A tyrosine on a loop, beside a helix studded with acidic side chains, marks the site that this nanobody is designed to cover. The target is a DUF6913 domain-containing protein from Belliella, or possibly one domain of it. All structures here are models, and every effect on binding is predicted from them, not measured.

Target: MKIIKDEFIKSEIRKTRHLNTRKIAFPNTIHSVGILANDLQSFEQASDHLKVYFGENLKIDGYHGSILGYENEISSHDFSISGKPNEKILGFLSQNFDFIIVPTLKLSPYLLYLLVNSSCGFKIGFYSNENKEYLDLMIESQSKETETTIQQLLENFLKVKSAC

Starting nanobody: QVQLQESGGGLVQAGGSLRLSCAASGTLSIYRRAGWYRQAPGKEREFVATISNDGSTLYADSVKGRFTISRDNAKNTVYLQMNSLKPEDTAVYYCAVREPGSVNDKYWGQGTQVTVSS

Co-folded model of the target and the binder:
């Protein structure tokens, strides 16, 4: 079941890449941000830092792959056997985030599906061979600590924003 | 469900220190992140500090170097050590926790008043 779903989801990602017409647009104001992370710790670190840089009232939504029975979790159960997303996933895809942050070197197929199918105009994250095709602003980690890399990424985002 | 109760507030002169405690009625370690917030009269509630189970901490710029958050999961308690207090630190201080992966704090204490006189 999971293996079959993974292959359907990967096929859907490849199709979307060939049809990609996403318009890249640097956001003027920051009110809503999406987080896509493979694990809970990275998700929580990104959420905390976003609030420090943009305020406690920032709207944040997102998903991670750590399945503990809480909110903001994504797994194969959110997709049909043919790889079709449920209402939860469609709800995420309908949101107009100012940017999406990817504090992960490689997204699982479910999370990559969300990234690729989002209409969000600006996507930032960690540099890797896997990520470089999907992100608009990237930073290479020089630290083993994800939290430091998230901080550096957001500082660079703000430098780019101030230059526009 | 967890219930939170803050204590340790009071009146202190500028430059002084206070230590706030937040006692949890349940198992605090379930809540991977715990934080302190404050609200001055007529202002919106603002972030002060957060601490995770692994000891990672994050502070608002206005309190960095003066405030220290800590937690003791065995005692189900979160602490905020406040040094070099300023009149602008005057507020009701709230303790809060959130469920794993939640972006918003779910459980809040009743608050404790901190008043810093000049």
């Amino acid at each position: 079941m999971k293996i079959i779903k993974d292959e359907f989801i990967k096929s859907e990602i490849r199709k979307t890449r060939h049809l990609n017409t996403r318009k890249i647009a640097f956001p003027n104001t920051i009110h809503s941000v999406g987080i896509l992370a493979n694990d809970l710790q990275s998700f929580e670190q990104a959420s905390d830092h976003l609030k420090v840089y943009f305020g406690e009232n920032l709207k944040i939504d997102g998903y991670h792959g750590s399945i503990l029975g809480y909110e903001n979790e994504i797994s194969s159960h959110d997709f049909s056997i043919s790889g079709k997303p449920n209402e939860k996933i469609l709800g995420f895809l309908s949101q107009n985030f100012d940017f999406i942050i990817v504090p992960t070197l490689k997204l699982s197929p479910y999370l990559l599906y969300l990234l690729v199918n989002s209409s969000c105009g600006f996507k930032i994250g960690f540099y890797s061979n896997e990520n470089k095709e999907y992100l608009d602003l990237m930073i290479e980690s020089q630290s083993k600590e994800t939290e430091t890399t998230i901080q550096q990424l957001l500082e660079n985002f703000l430098k780019v924003k101030s230059a526009c | 469900q967890v219930q939170l109760q803050e204590s340790g507030g009071g009146l202190v002169q500028a430059g002084g220190s206070l230590r706030l405690s937040c006692a949890a009625s349940g198992t605090l370690s379930i809540y991977r992140r715990a934080g302190w917030y404050r609200q001055a009269p007529g202002k919106e509630r603002e972030f002060v500090a957060t601490i995770s189970n692994d000891g990672s901490t994050l502070y608002a710029d206005s309190v960095k170097g003066r405030f220290t958050i800590s937690r003791d999961n065995a005692k189900n308690t979160v602490y905020l050590q406040m040094n070099s207090l300023k009149p602008e630190d005057t507020a009701v201080y709230y303790c809060a926790v959130r469920e794993p992966g939640s972006v918003n704090d779910k459980y809040w204490g009743q608050g404790t008043q901190v008043t810093v006189s000049s």

Numbering runs sequentially along each chain, with no antibody scheme. Initially, the binder's Arg32 and Arg33 in CDR1 form salt bridges with the target's Glu44 and Asp48, respectively, while CDR3 reaches that tyrosine, Tyr70. Each mutant is built from, and compared with, the best design so far: the incumbent.

Is the interaction likely to be reinforced by L28I+G101D? Prediction: yes, likely reinforced. In CDR3, Gly101 offers only a backbone hydrogen bond to the target's Glu44. Aspartate keeps it and adds hydrogen bonds to the target's His64, Glu71 backbone and Asn72, which may explain the gain. However, the pose shifts, and the accompanying CDR1 change, though it makes no steady contact, could contribute. This mutant becomes the incumbent.

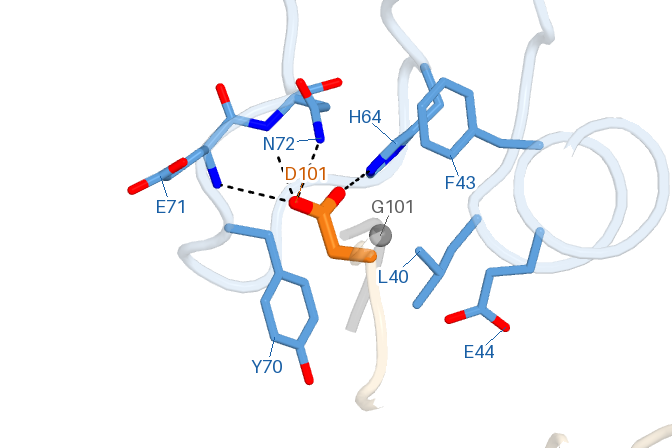
G101D near the target's His64, Glu71 and Asn72, with the old side chain gray, the new one orange and target residues blue. These views use one predicted model apiece and draw its polar contacts as dashes; the discussion ignores those that don't recur across predictions.

What's R33Q+P100F likely to do to binding? Prediction: diminish it greatly. The binder's Arg33 now bridges the target's Glu44 and Asp48, and Pro100 rests against its Tyr70. Glutamine lacks the charge and phenylalanine the rigid backbone, and the mutant finds no convincing placement.

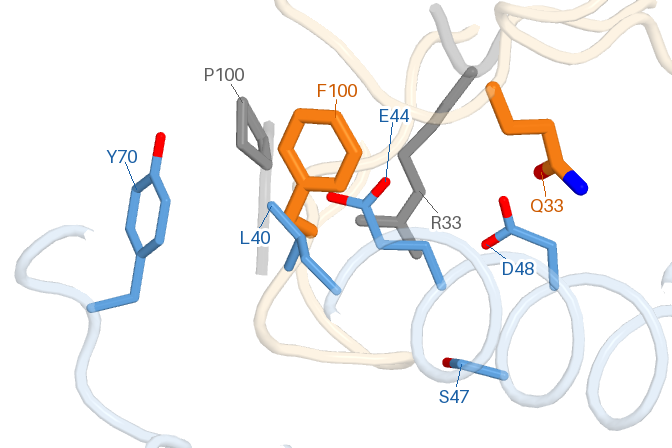
R33Q+P100F, overlaid on the earlier pose, near the target's Glu44, Asp48 and Tyr70.

Does I28L+D101G+D105A cost us anything in binding? Prediction: no, it gains binding. The restored Gly101 gives up aspartate's side-chain contacts but makes backbone hydrogen bonds to the target's Glu44 and Asn72. With both earlier changes undone, this new incumbent beats the start through D105A alone. That CDR3 position has no steady target contact, so the benefit is presumably indirect, perhaps from less negative charge near an acidic surface.

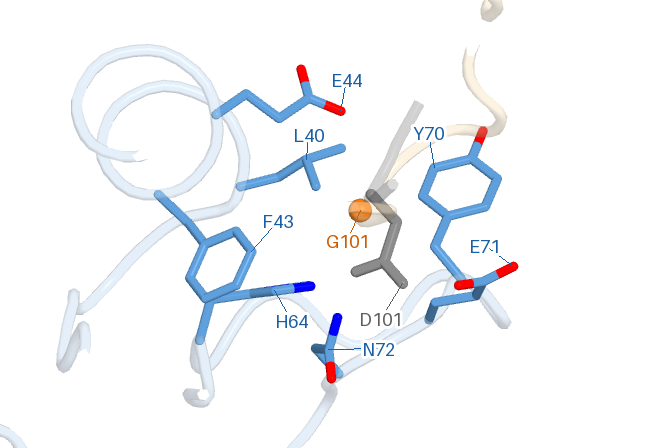
D101G beside the target's Glu44, His64 and Asn72.

Is the binder worse than the incumbent after Y31G+R33H+P100N? Prediction: yes, it binds far worse, with no reliable pose. The binder's Tyr31 only grazes the target's Tyr70, but Arg33 holds the acidic helix, and Pro100 meets Tyr70 and the Glu71 backbone. A short, mostly neutral histidine and more flexible loops could all contribute.

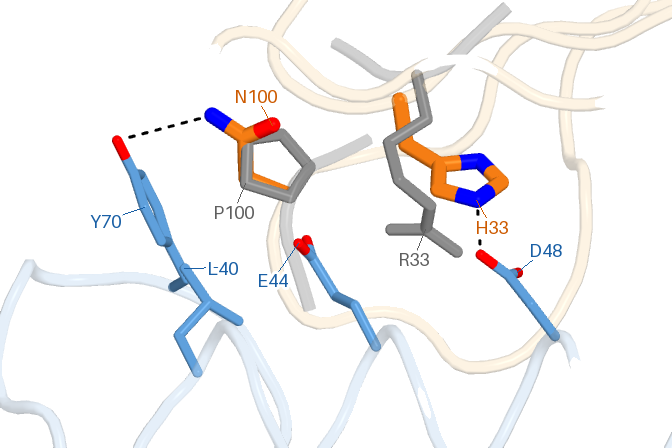
R33H and P100N near the target's Glu44, Asp48 and Tyr70.

Could P100D+G101I boost affinity? Prediction: no, it likely reduces binding sharply, and the docking becomes uncertain. The original CDR3 pair fits against the target's Tyr70 and hydrogen bonds through its backbone to Glu44, Glu71 and Asn72. A charge in place of proline, next to a branched side chain, may spoil that fit.

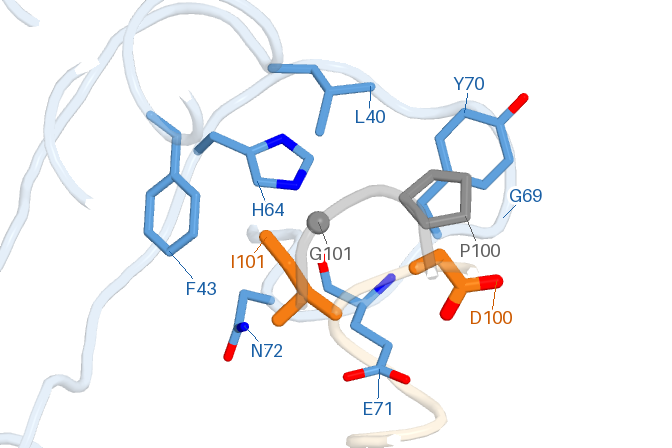
P100D+G101I, overlaid on the earlier pose, by the target's Tyr70, Glu71 and Asn72.

How does S102G+N104F look for binding? Prediction: very poor; binding deteriorates and no pose is trustworthy. In CDR3, Ser102 merely brushes the target's Glu71 and Asn72, whereas Asn104 hydrogen bonds to its Lys51. Phenylalanine cannot make that side-chain bond, and glycine may loosen the loop.

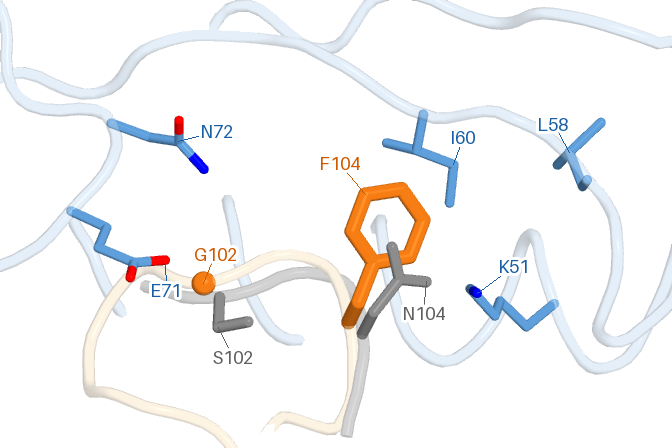
S102G+N104F near the target's Lys51, Glu71 and Asn72.

Is the interaction likely to be strengthened by R32T+T57S? Prediction: yes, likely strengthened. The binder's Arg32 has no steady contact in the incumbent, while the shorter threonine hydrogen bonds to the target's Glu44. Position 57 in CDR2 has no lasting contact either way, so the new bond is the likelier, though unproven, explanation. Both changes carry forward.

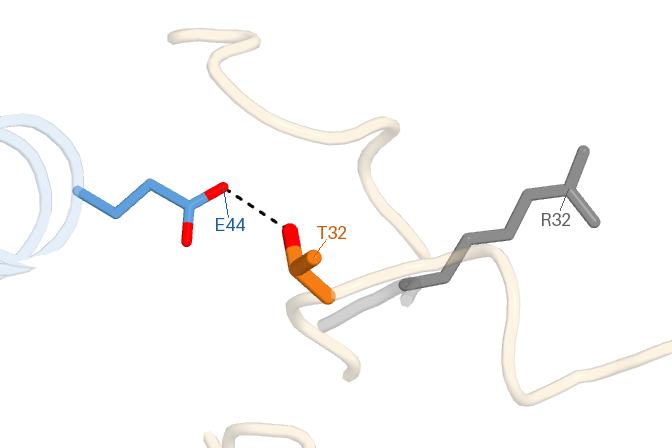
R32T beside the target's Glu44.

What's P100V+V103L+N104Q likely to do to binding? Prediction: diminish it severely, leaving no dependable pose. In CDR3, Pro100 sits against the target's Leu40 and Tyr70, Val103 against Phe43 and Ile60, and Asn104 bonds to Lys51. The replacements keep broadly similar chemistry, which suggests that exact shape matters here.

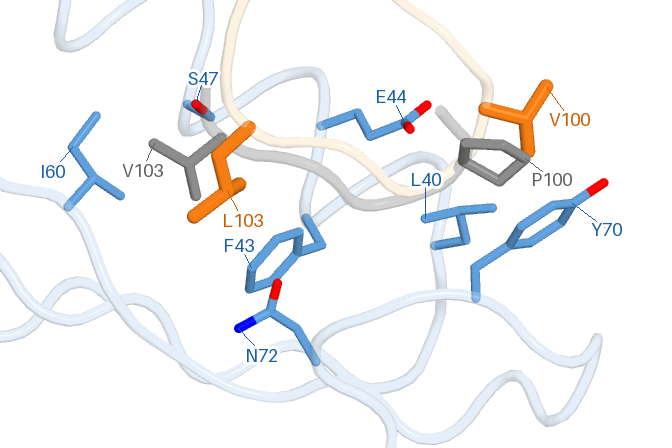
P100V and V103L among the target's Leu40, Phe43, Ile60 and Tyr70.

Does R33N+N104W cost us anything in binding? Prediction: yes, a great deal is lost. The binder's Asn33 manages a hydrogen bond to the target's Asp48 in place of arginine's salt bridges. Trp104 lies against the target's Lys51, Glu56 and Leu58 but drops the hydrogen bond to Lys51. The added surface apparently cannot repay the lost polar contacts.

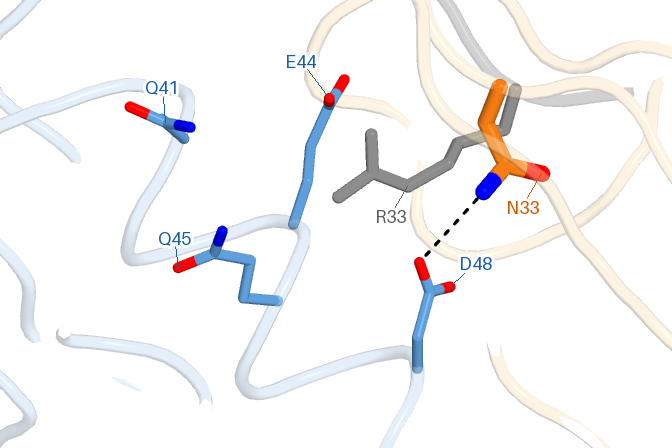
R33N near the target's Glu44 and Asp48.

Is the binder worse after R33H+G101F? Prediction: yes, it binds much worse and has no clear placement. Histidine is unlikely to reproduce Arg33's salt bridges, and a phenyl ring may crowd the spot where the binder's Gly101 backbone meets the target's Glu44.

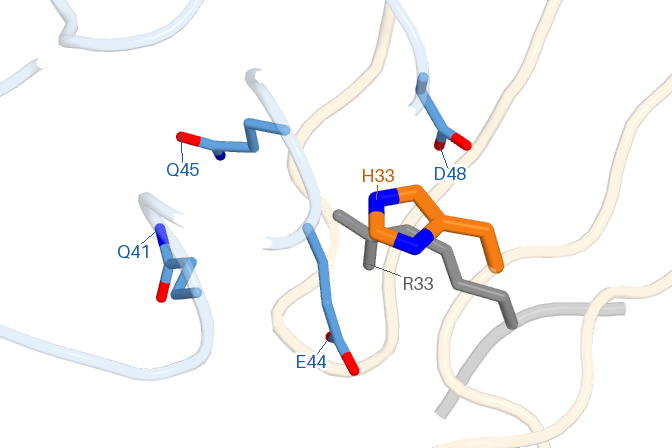
R33H near the target's Gln41, Glu44 and Asp48.

Could I30S+S56D+E99H raise affinity? Prediction: no, it likely lowers it steeply. Position 30 in CDR1 makes no steady contact, but Asp56 in CDR2 brings a negative charge near the target's Glu147, and His99 in CDR3 loses glutamate's contact with Tyr70. The binder's Arg33 also gives up its bridge to Glu44. Repulsion and lost contacts plausibly add up.

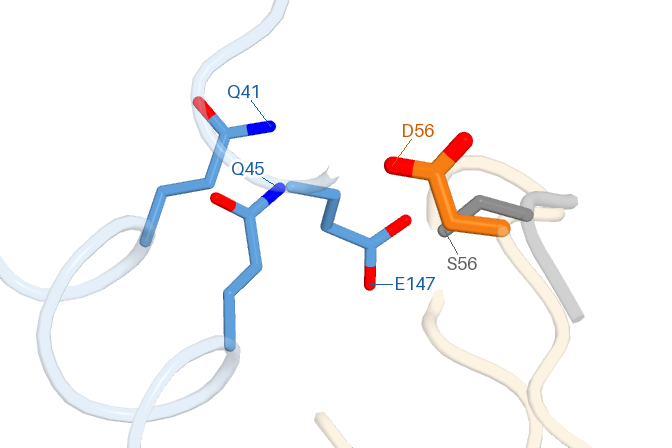
S56D near the target's Gln45 and Glu147.

How does R33K+G101E look for binding? Prediction: very poor, with no credible pose. Lysine keeps Arg33's charge but lacks the broad guanidinium group that spans the target's Glu44 and Asp48. Glutamate may also be too long for position 101, although aspartate fitted there. Either change could be responsible.

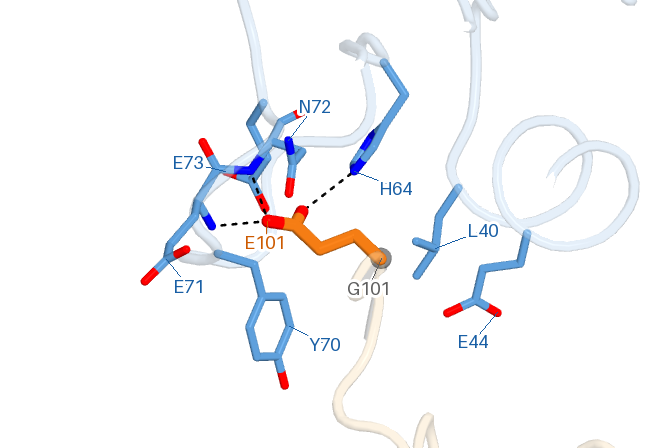
G101E near the target's Glu44, His64 and Glu71.

Is the interaction likely to be reinforced by P100E+G101S? Prediction: no, likely badly undermined, and the placement is unresolved. Serine is a small addition, but glutamate puts a flexible, charged residue where the binder's proline meets the target's Leu40 and Tyr70, probably a poor match.

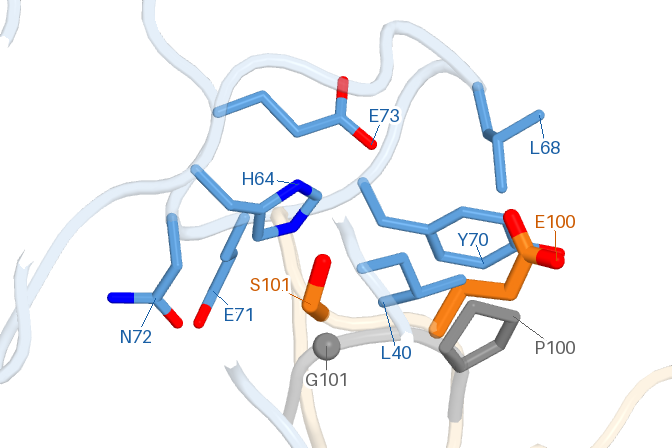
P100E+G101S, overlaid on the earlier pose, near the target's Leu40, Tyr70 and Glu71.

What's S56M+L58T likely to do to binding? Prediction: diminish it. In CDR2, Leu58 covers the target's Asp48, His49 and Val52. Threonine gains a hydrogen bond to Glu147 but no longer reaches Val52, while the binder's Met56, like the serine before it, only skims the target. The lost hydrophobic contact is a reasonable suspect.

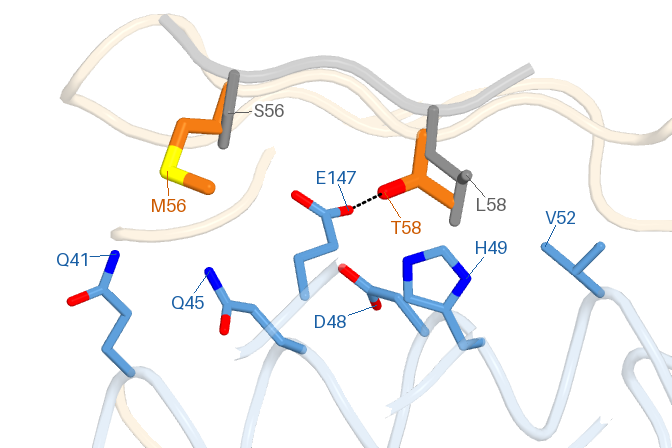
S56M+L58T near the target's His49, Val52 and Glu147.

Does E99Q+P100T cost us anything in binding? Prediction: yes, the loss is large. The binder's Gln99 loses contact with the target's Tyr70, and Thr100 keeps Tyr70 but loses Leu40. The pose shifts, and Arg33 trades the target's Glu44 for Glu147, suggesting that this stretch of CDR3 helps position CDR1.

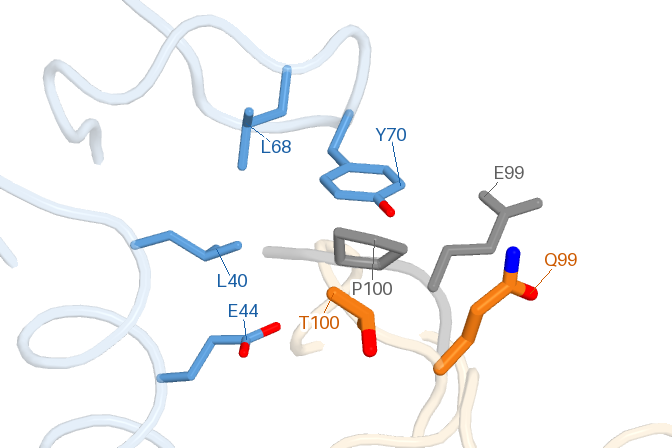
E99Q+P100T beside the target's Leu40, Glu44 and Tyr70.

Is the binder worse after T32V+P100M+G101S? Prediction: yes, far worse, without a believable pose. Valine lacks the hydroxyl that lets Thr32 bond to the target's Glu44. Methionine is nonpolar enough for the target's Leu40 and Tyr70, but replacing both proline and glycine may reshape CDR3.

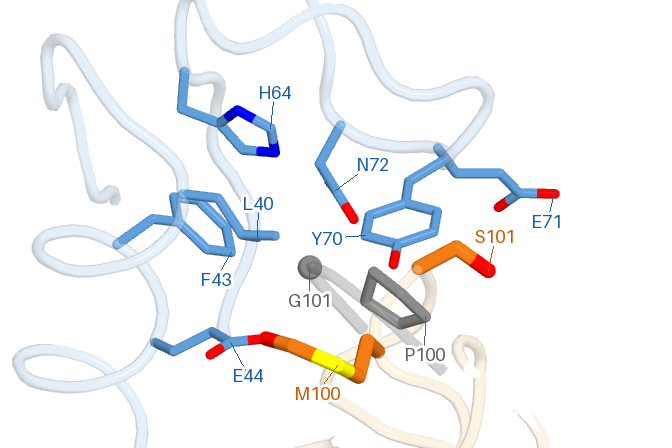
P100M and G101S near the target's Leu40, Glu44 and Tyr70.

Could R98D+E99M+P100R boost affinity? Prediction: no, it likely reduces binding heavily. Asp98 forfeits arginine's salt bridge to the target's Asp48, and Met99 loses Tyr70. Arg100 keeps the Leu40 and Tyr70 contacts and bridges to the target's Glu44, but the binder's Thr32 and Arg33 both lose that glutamate. The new bridge seems to displace existing ones.

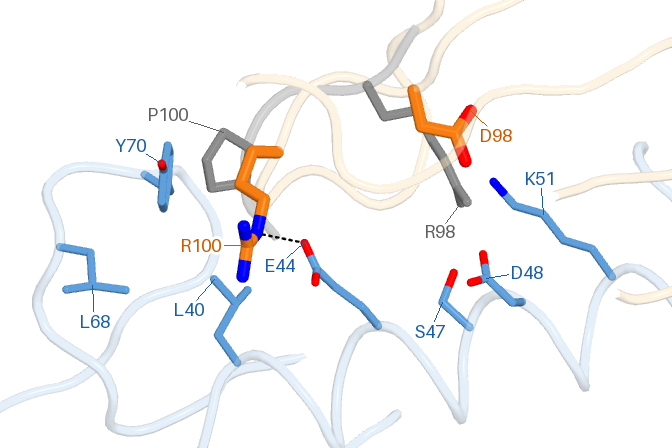
R98D and P100R near the target's Glu44, Asp48 and Lys51.

The best design overall is the start plus R32T+T57S+D105A. It is predicted to bind far better than the original, with a confidently modeled interface.

Final nanobody: QVQLQESGGGLVQAGGSLRLSCAASGTLSIYTRAGWYRQAPGKEREFVATISNDGSSLYADSVKGRFTISRDNAKNTVYLQMNSLKPEDTAVYYCAVREPGSVNAKYWGQGTQVTVSS

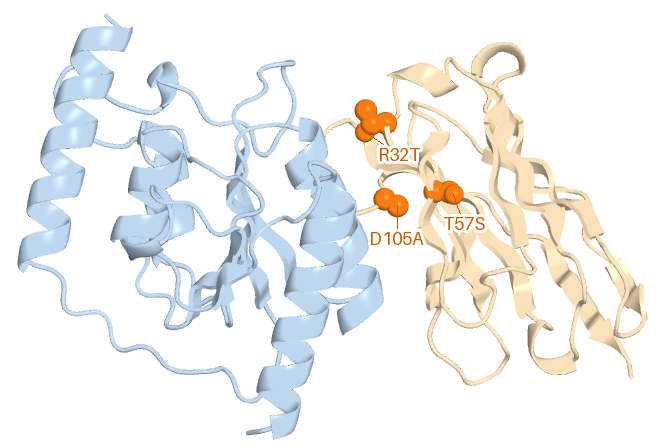
The final complex, target pale blue and binder pale orange, with side chains that differ from the start as orange spheres.

The predictions favor a binder that meets this target's acidic helix with well-placed hydrogen bond donors and positive charge: Arg33 spanning Glu44 and Asp48, Arg98 at Asp48, and a small hydroxyl at position 32 for Glu44. In CDR3, they favor Glu99 and a rigid Pro100 against the target's Tyr70, glycine at 101 (aspartate is tolerated), a compact Val103 against Phe43 and Ile60, and Asn104 bonded to Lys51. In CDR2, a hydrophobic Leu58 suits the target's Val52. Just off the interface, alanine is preferred to aspartate at the binder's position 105.

The models argue against replacing the binder's Arg33, Pro100 or Asn104, placing bulk at 101, or bringing an acid near the target's Glu147. These changes always come in combination, so each warning is an inference. New contacts appear to be worth little when they cost the binder its hold on the target's Glu44 and Asp48.